# Editing a minibinder against MntR

The target is the transcriptional regulator MntR.

Target sequence: MIHESGEDYLETILLLQNETGSVRSIDIARKLGYTKASISRAMSILKKSEYIVIDGEGQIILTEKGLHKAKDVYERHQLITTYLVSALGVSMETASEDACRIEHVISEESFEKIKKYVNSL

Starting binder: SLAGLSPEERAAARKAAKQEFVRRMFEYQDRHGHLVLLLKSKTATKEEKEEYFAGMEQILADYKAALAN

Structure prediction before any mutation:
């Protein structure tokens, strides 16, 4: 039960962890151009909602709940992009941009239909 | 070419091509997670965008070629 921006932060943490092996708030701020205040507020919300923990070294660690949510949102991005291109003929750049928006707001019913279409290919 | 295949064989060949397209799309995005991140945060350079989408467009082109009749 988190807002679209919270989902973007979870996805960002997942992708940064895959790339570098560890994630701290300063890595998000410096690499991605977010303000420290925005990140601090987002991490506080994600921590309170039990999506992350922050260890004694200041590393942001996805909980099992956070990892599951981050992977779900990332999978939505991949499936929606693939669907828009393969089913509707949308250009790759437009499909990727639209997927970034759609992945947070799409109903579970609509997403499951998209997933079924792509998986039945 | 799909032209000489039975309806059942054409369906199987088209399914295989679509499965390969989906596999390559996911693998490419996974392998280029750093570019996906930069695109989502709107911090990718023009060159980074061009690199990423050129690879994705090649995957699409290969898929279209596999389906050509």
């Amino acid at each position: 039960m988190i807002h679209e921006s919270g989902e973007d932060y979870l996805e960002t943490i997942l992708l940064l962890q895959n790339e570098t092996g560890s994630v701290r708030s300063i890595d998000i701020a410096r690499k991605l151009g977010y303000t420290k205040a925005s990140i601090s507020r987002a991490m506080s919300i994600l921590k309170k909602s039990e999506y992350i923990v922050i260890d004694g070294e200041g590393q942001i660690i996805l909980t099992e709940k956070g990892l599951h949510k981050a992977k779900d949102v990332y999978e939505r991005h991949q499936l929606i992009t693939t669907y828009l291109v393969s089913a509707l003929g949308v250009s790759m750049e437009t499909a990727s941009e639209d997927a970034c928006r759609i992945e947070h707001v799409i109903s579970e019913e609509s997403f499951e239909k998209i997933k079924k279409y792509v998986n039945s290919l | 070419s799909l032209a000489g295949l039975s309806p059942e064989e054409r369906a199987a060949a088209r399914k295989a091509a679509k499965q390969e397209f989906v596999r390559r799309m996911f693998e490419y995005q996974d392998r280029h997670g750093h570019l996906v991140l930069l695109l989502k945060s709107k911090t990718a350079t023009k060159e980074e965008k061009e690199e990423y989408f050129a690879g994705m467009e090649q995957i699409l082109a290969d898929y279209k070629a596999a389906l050509a009749n």

Every structure and outcome here comes from computational prediction of the binding interface, not from measurement.

## K18I+M25H+S41V

With K18I+M25H+S41V, predicted binding is sharply reduced. The binder's Ile18 still meets MntR's Leu121, His25 adds a hydrogen bond to target Thr82, and Val41 reaches target Asp8. But the binder's Asp30 loses its backbone hydrogen bond to target Tyr74, and partly burying a polar histidine in place of methionine may also be costly. The starting design remains our template.

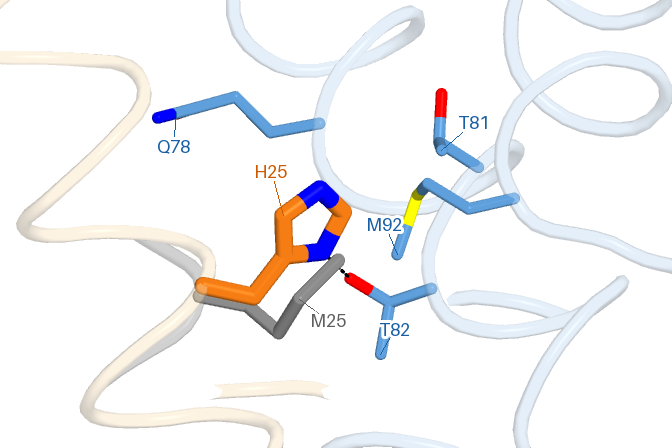
M25H near target Gln78, Thr81, Thr82 and Met92, with the old side chain gray, the new one orange and target residues blue. Here and below, any dashes link polar atoms that lie close in one sampled model; the description keeps to bonds found in a majority of the models.

## Q29S+F53L

Q29S+F53L is computed to be unfavorable. The binder's Ser29 gains hydrogen bonds to target Tyr74 and Gln78. Its Leu53, however, covers only MntR's Met92 and Glu93, whereas phenylalanine also reached Ser96, and its Lys40 lets go of target His77. Those losses may outweigh the new bonds.

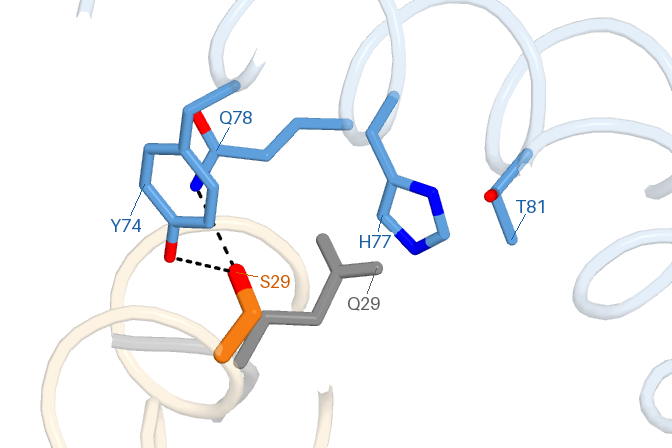
Q29S beside target Tyr74, His77, Gln78 and Thr81.

## F26K+L37I+K40R

Predicted binding is improved by F26K+L37I+K40R. The binder's Ile37 keeps leucine's contacts with target Thr12, Leu15 and Leu16 and adds Lys31. Arg40 gives up target His77 but extends its salt bridges from Glu11 and Glu103 to Asp8, as suits a broad cationic group among acids. Lys26 largely abandons phenylalanine's contacts with target Gln78 and Leu79. We cannot yet assign credit, but this candidate becomes the template.

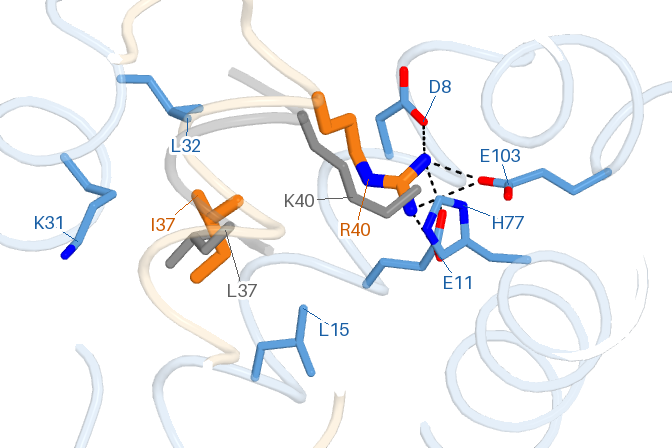
K40R and L37I among target Asp8, Glu11, Leu15, Lys31, Leu32, His77 and Glu103.

## E57D+L60I

E57D+L60I greatly reduces predicted binding. The binder's Ile60 retains target Val85 and Met92, but the shorter Asp57 only grazes Met92, and binder Phe21 loses it. Even conservative edits may loosen the fit around this target methionine.

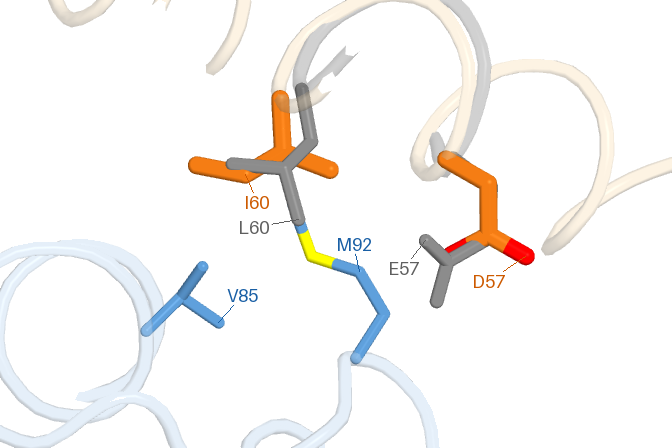
L60I and E57D beside target Val85 and Met92.

## D30R+L38F+K49F

The candidate D30R+L38F+K49F is computed to be strongly unfavorable, and its placement on MntR is uncertain. In the template, binder Asp30 hydrogen-bonds to target Tyr74 and Gln78, Leu38 rests against target Lys31, and Lys49 brushes target Glu93. A long, positive arginine may be a poor substitute for aspartate, but we have no reliable new contacts to check.

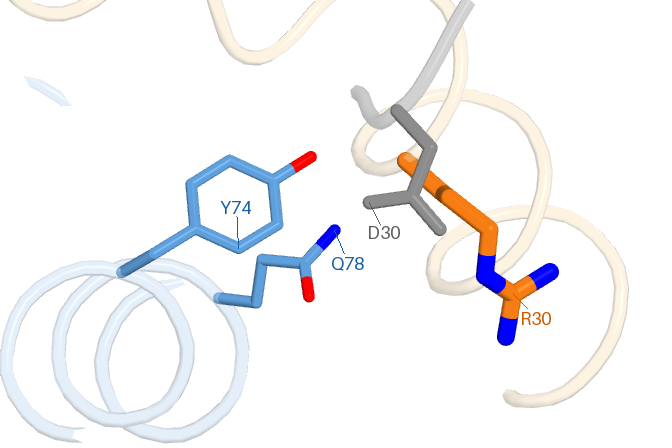
D30R with target Tyr74 and Gln78.

## K42I+F53I

For K42I+F53I, predicted binding falls steeply. Binder position 42 sheds a positive charge near target Arg101 and forms a backbone hydrogen bond with target Leu32, both apparently helpful. Yet Ile53 misses target Ser96, as leucine did, and binder Asp30 loses its bonds to target Tyr74, which may matter more.

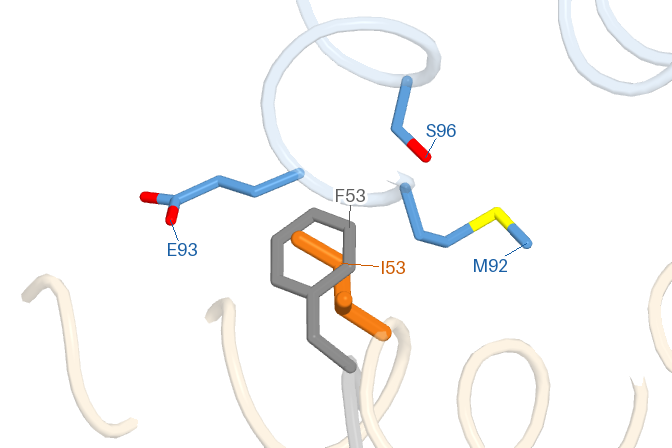
F53I against target Met92, Glu93 and Ser96.

## K18L+D30E+F53N

K18L+D30E+F53N leaves predicted binding much reduced, with no dependable bound arrangement. The edits remove binder Lys18's hydrogen bond to the target Tyr117 backbone, lengthen the acid facing target Tyr74, and replace the ring over target Met92 with a small amide. Any of these could be responsible.

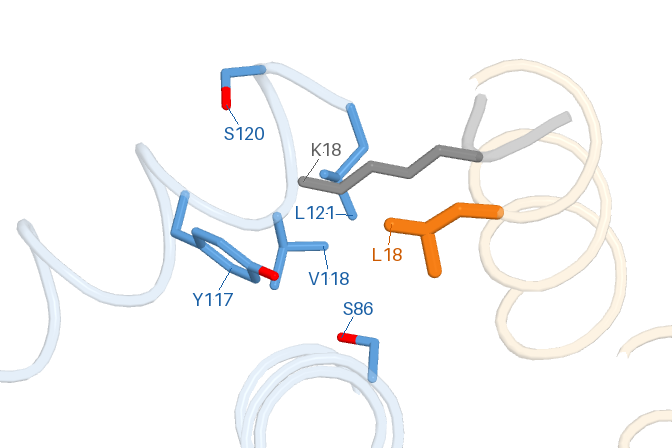
K18L near target Ser86, Tyr117, Val118, Ser120 and Leu121.

## K26F+R40K

Predicted binding is essentially unchanged by K26F+R40K. The binder's Phe26 recovers target Gln78 and Leu79, while Lys40 trades target Asp8 for His77. This candidate is simply the starting design with L37I, so isoleucine probably supplied the earlier gain, perhaps because its branched shape fits beside target Leu15 and Leu16. The template keeps Lys26 and Arg40.

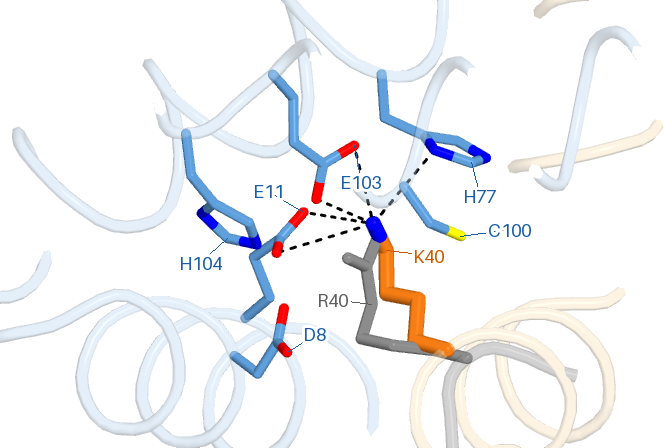
R40K among target Asp8, Glu11, His77, Cys100, Glu103 and His104.

## F21Y+F53Y+M56E

Computed binding drops heavily with F21Y+F53Y+M56E, and the binder cannot be placed with confidence. All three original binder side chains touch MntR's Met92. Adding hydroxyls and a charge around that nonpolar residue plausibly buries groups that prefer water.

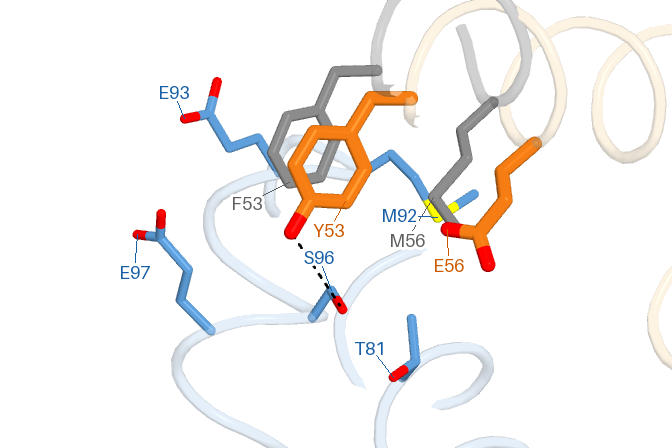
F53Y and M56E near target Thr81, Met92, Glu93, Ser96 and Glu97.

## K18S+R40K

K18S+R40K is computed to be favorable. At binder position 18, serine exchanges lysine's contacts with target Tyr117 and Val118 for Leu121, which binder Phe21 now also reaches. Lys40 again bridges to target Glu11 and Glu103 and hydrogen-bonds to His77. A smaller residue at 18 may make room for MntR's terminal leucine, though neither edit is tested alone. We carry both into the new template.

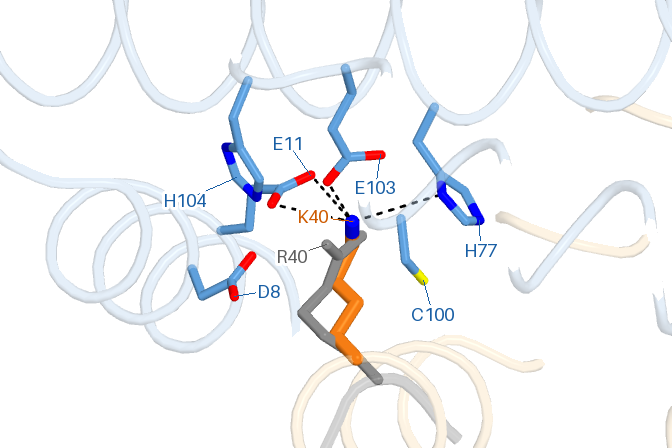
R40K with target Asp8, Glu11, His77, Cys100, Glu103 and His104.

## Q29F+L39I

With Q29F+L39I, predicted binding is greatly reduced. The binder's Phe29 keeps glutamine's contacts with target Tyr74 and Gln78 and adds Thr81, while Ile39 makes a faint new contact with target Ser96. Binder Asp30, though, loses its bonds to Tyr74, perhaps displaced by the neighboring ring.

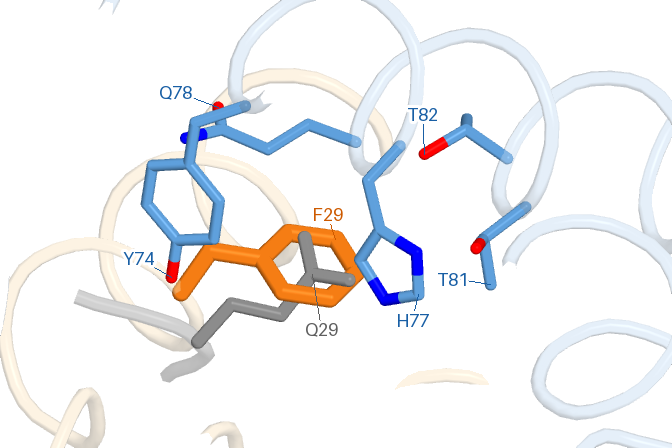
Q29F beside target Tyr74, His77, Gln78, Thr81 and Thr82.

## K40L+E57S

K40L+E57S reduces predicted binding. The binder's Leu40 still touches target Glu11 and Cys100, but cannot form lysine's salt bridges or its hydrogen bond to target His77. Ser57 loses glutamate's hydrogen bond to the target Met92 backbone. Both edits remove polar interactions, and either could explain the decline.

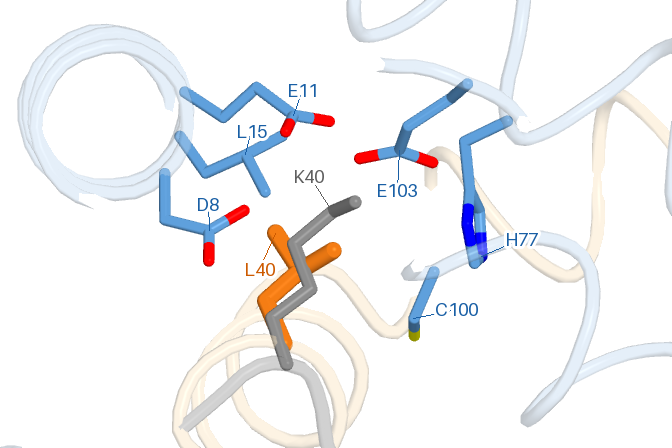
K40L among target Asp8, Glu11, Leu15, His77, Cys100 and Glu103.

## Q29E+G33P+I37L

The combination Q29E+G33P+I37L is computed to be very unfavorable. Binder Glu29 swaps a backbone bond with target Tyr74 for hydrogen bonds to His77 and Gln78. Pro33 sits closer to target Leu15 and Glu19 than glycine did, and Leu37 keeps isoleucine's partners. Meanwhile, binder Phe21, Val22 and Met25 lose target Leu121, Val118 and Met92, respectively, suggesting that the binder's first helix shifts.

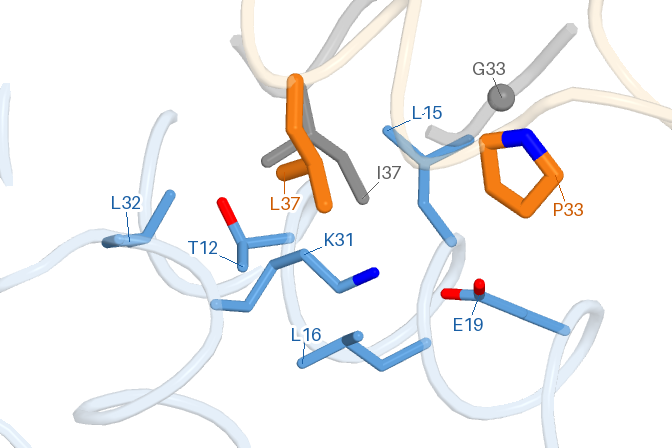
I37L and G33P near target Thr12, Leu15, Leu16, Glu19, Lys31 and Leu32.

## V22L+Q29N+I37F

Predicted binding suffers a large loss with V22L+Q29N+I37F. Binder Leu22 moves from target Val118 to Gln78 and Leu79, and Asn29 holds target Tyr74 but leaves Gln78. Phe37 gains target Leu32 while losing Leu15, Leu16 and Lys31. The ring may be too bulky for the space isoleucine fills.

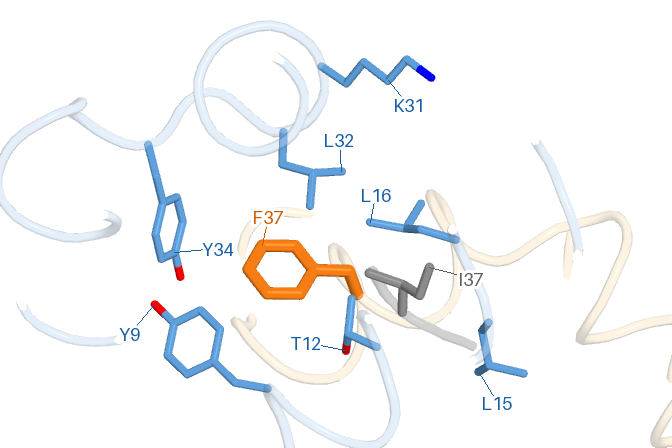
I37F among target Tyr9, Thr12, Leu15, Leu16, Lys31, Leu32 and Tyr34.

## F21T+M25H

F21T+M25H is computed to be highly unfavorable, and no trustworthy complex emerges. In the template, binder Phe21 lies against target Thr82 and Leu121, and Met25 against target Met92. More polar replacements probably weaken this hydrophobic patch.

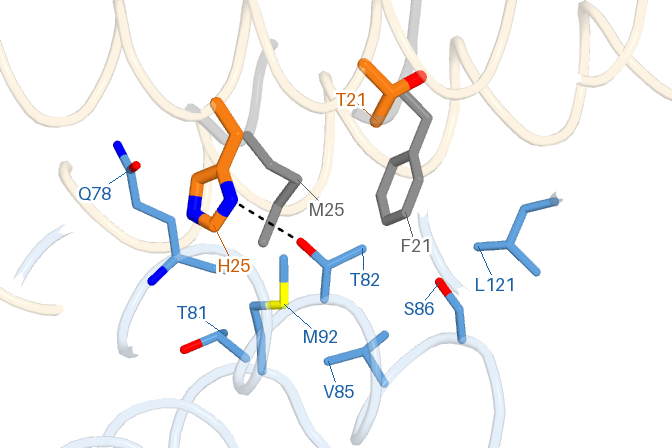
M25H and F21T near target Gln78, Thr81, Thr82, Val85, Ser86, Met92 and Leu121.

## D30A+L38I

D30A+L38I markedly reduces predicted binding. The binder's Ala30 loses aspartate's hydrogen bonds to target Tyr74 and Gln78, and Ile38 slips away from target Lys31. Binder Lys40 also loses its bond to target His77, so the disturbance seems to spread beyond the edited positions.

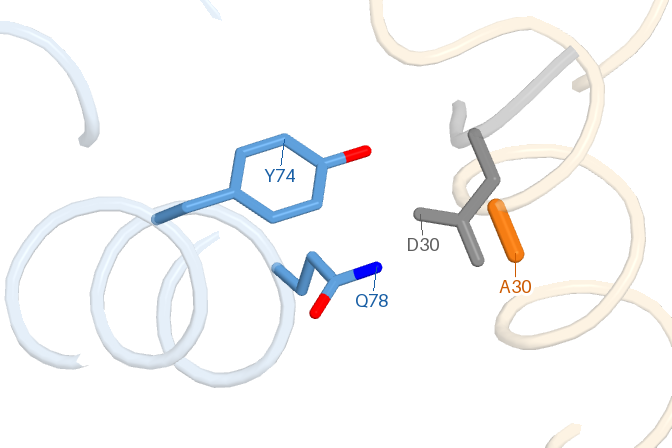
D30A beside target Tyr74 and Gln78.

## The resulting design

The best design is the starting binder with K18S+F26K+L37I. Its predicted binding is greatly improved, and its interface is modelled with confidence.

Final binder: SLAGLSPEERAAARKAASQEFVRRMKEYQDRHGHLVILLKSKTATKEEKEEYFAGMEQILADYKAALAN

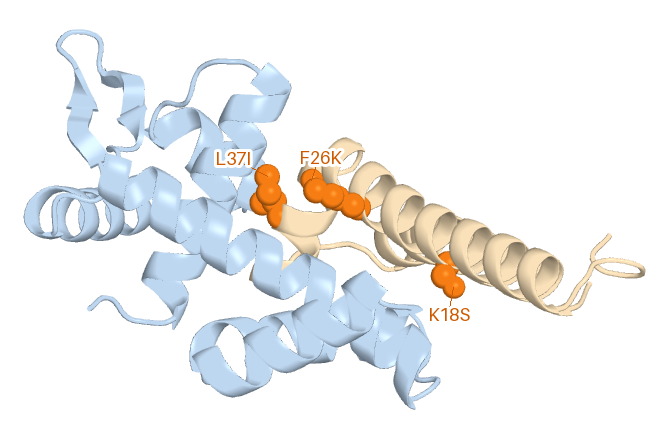
The whole final complex, with the target pale blue, the binder pale orange and side chains that differ from the start as orange spheres.

## What MntR wants from a binder

The predictions favor a hydrophobic cover for MntR's Thr82, Val85, Met92, Val118 and Leu121, supplied by binder Phe21, Val22, Met25, Phe53, Met56 and Leu60, with Glu57 bonding to the Met92 backbone. They also favor isoleucine at binder position 37, against target Thr12, Leu15, Leu16 and Lys31.

On the polar side, they favor binder Gln29 and Asp30 facing target Tyr74 and Gln78, and lysine or arginine at binder position 40 facing target Glu11 and Glu103. Serine suits binder position 18, at least alongside Lys40, and position 26 tolerates lysine or phenylalanine.

The predictions argue against adding polar groups around target Met92, replacing binder Phe53, enlarging binder Ile37 or disturbing the bonds to target Tyr74. Because these edits come in combinations, each preference is an inference, and new contacts often appear in candidates whose predicted binding falls.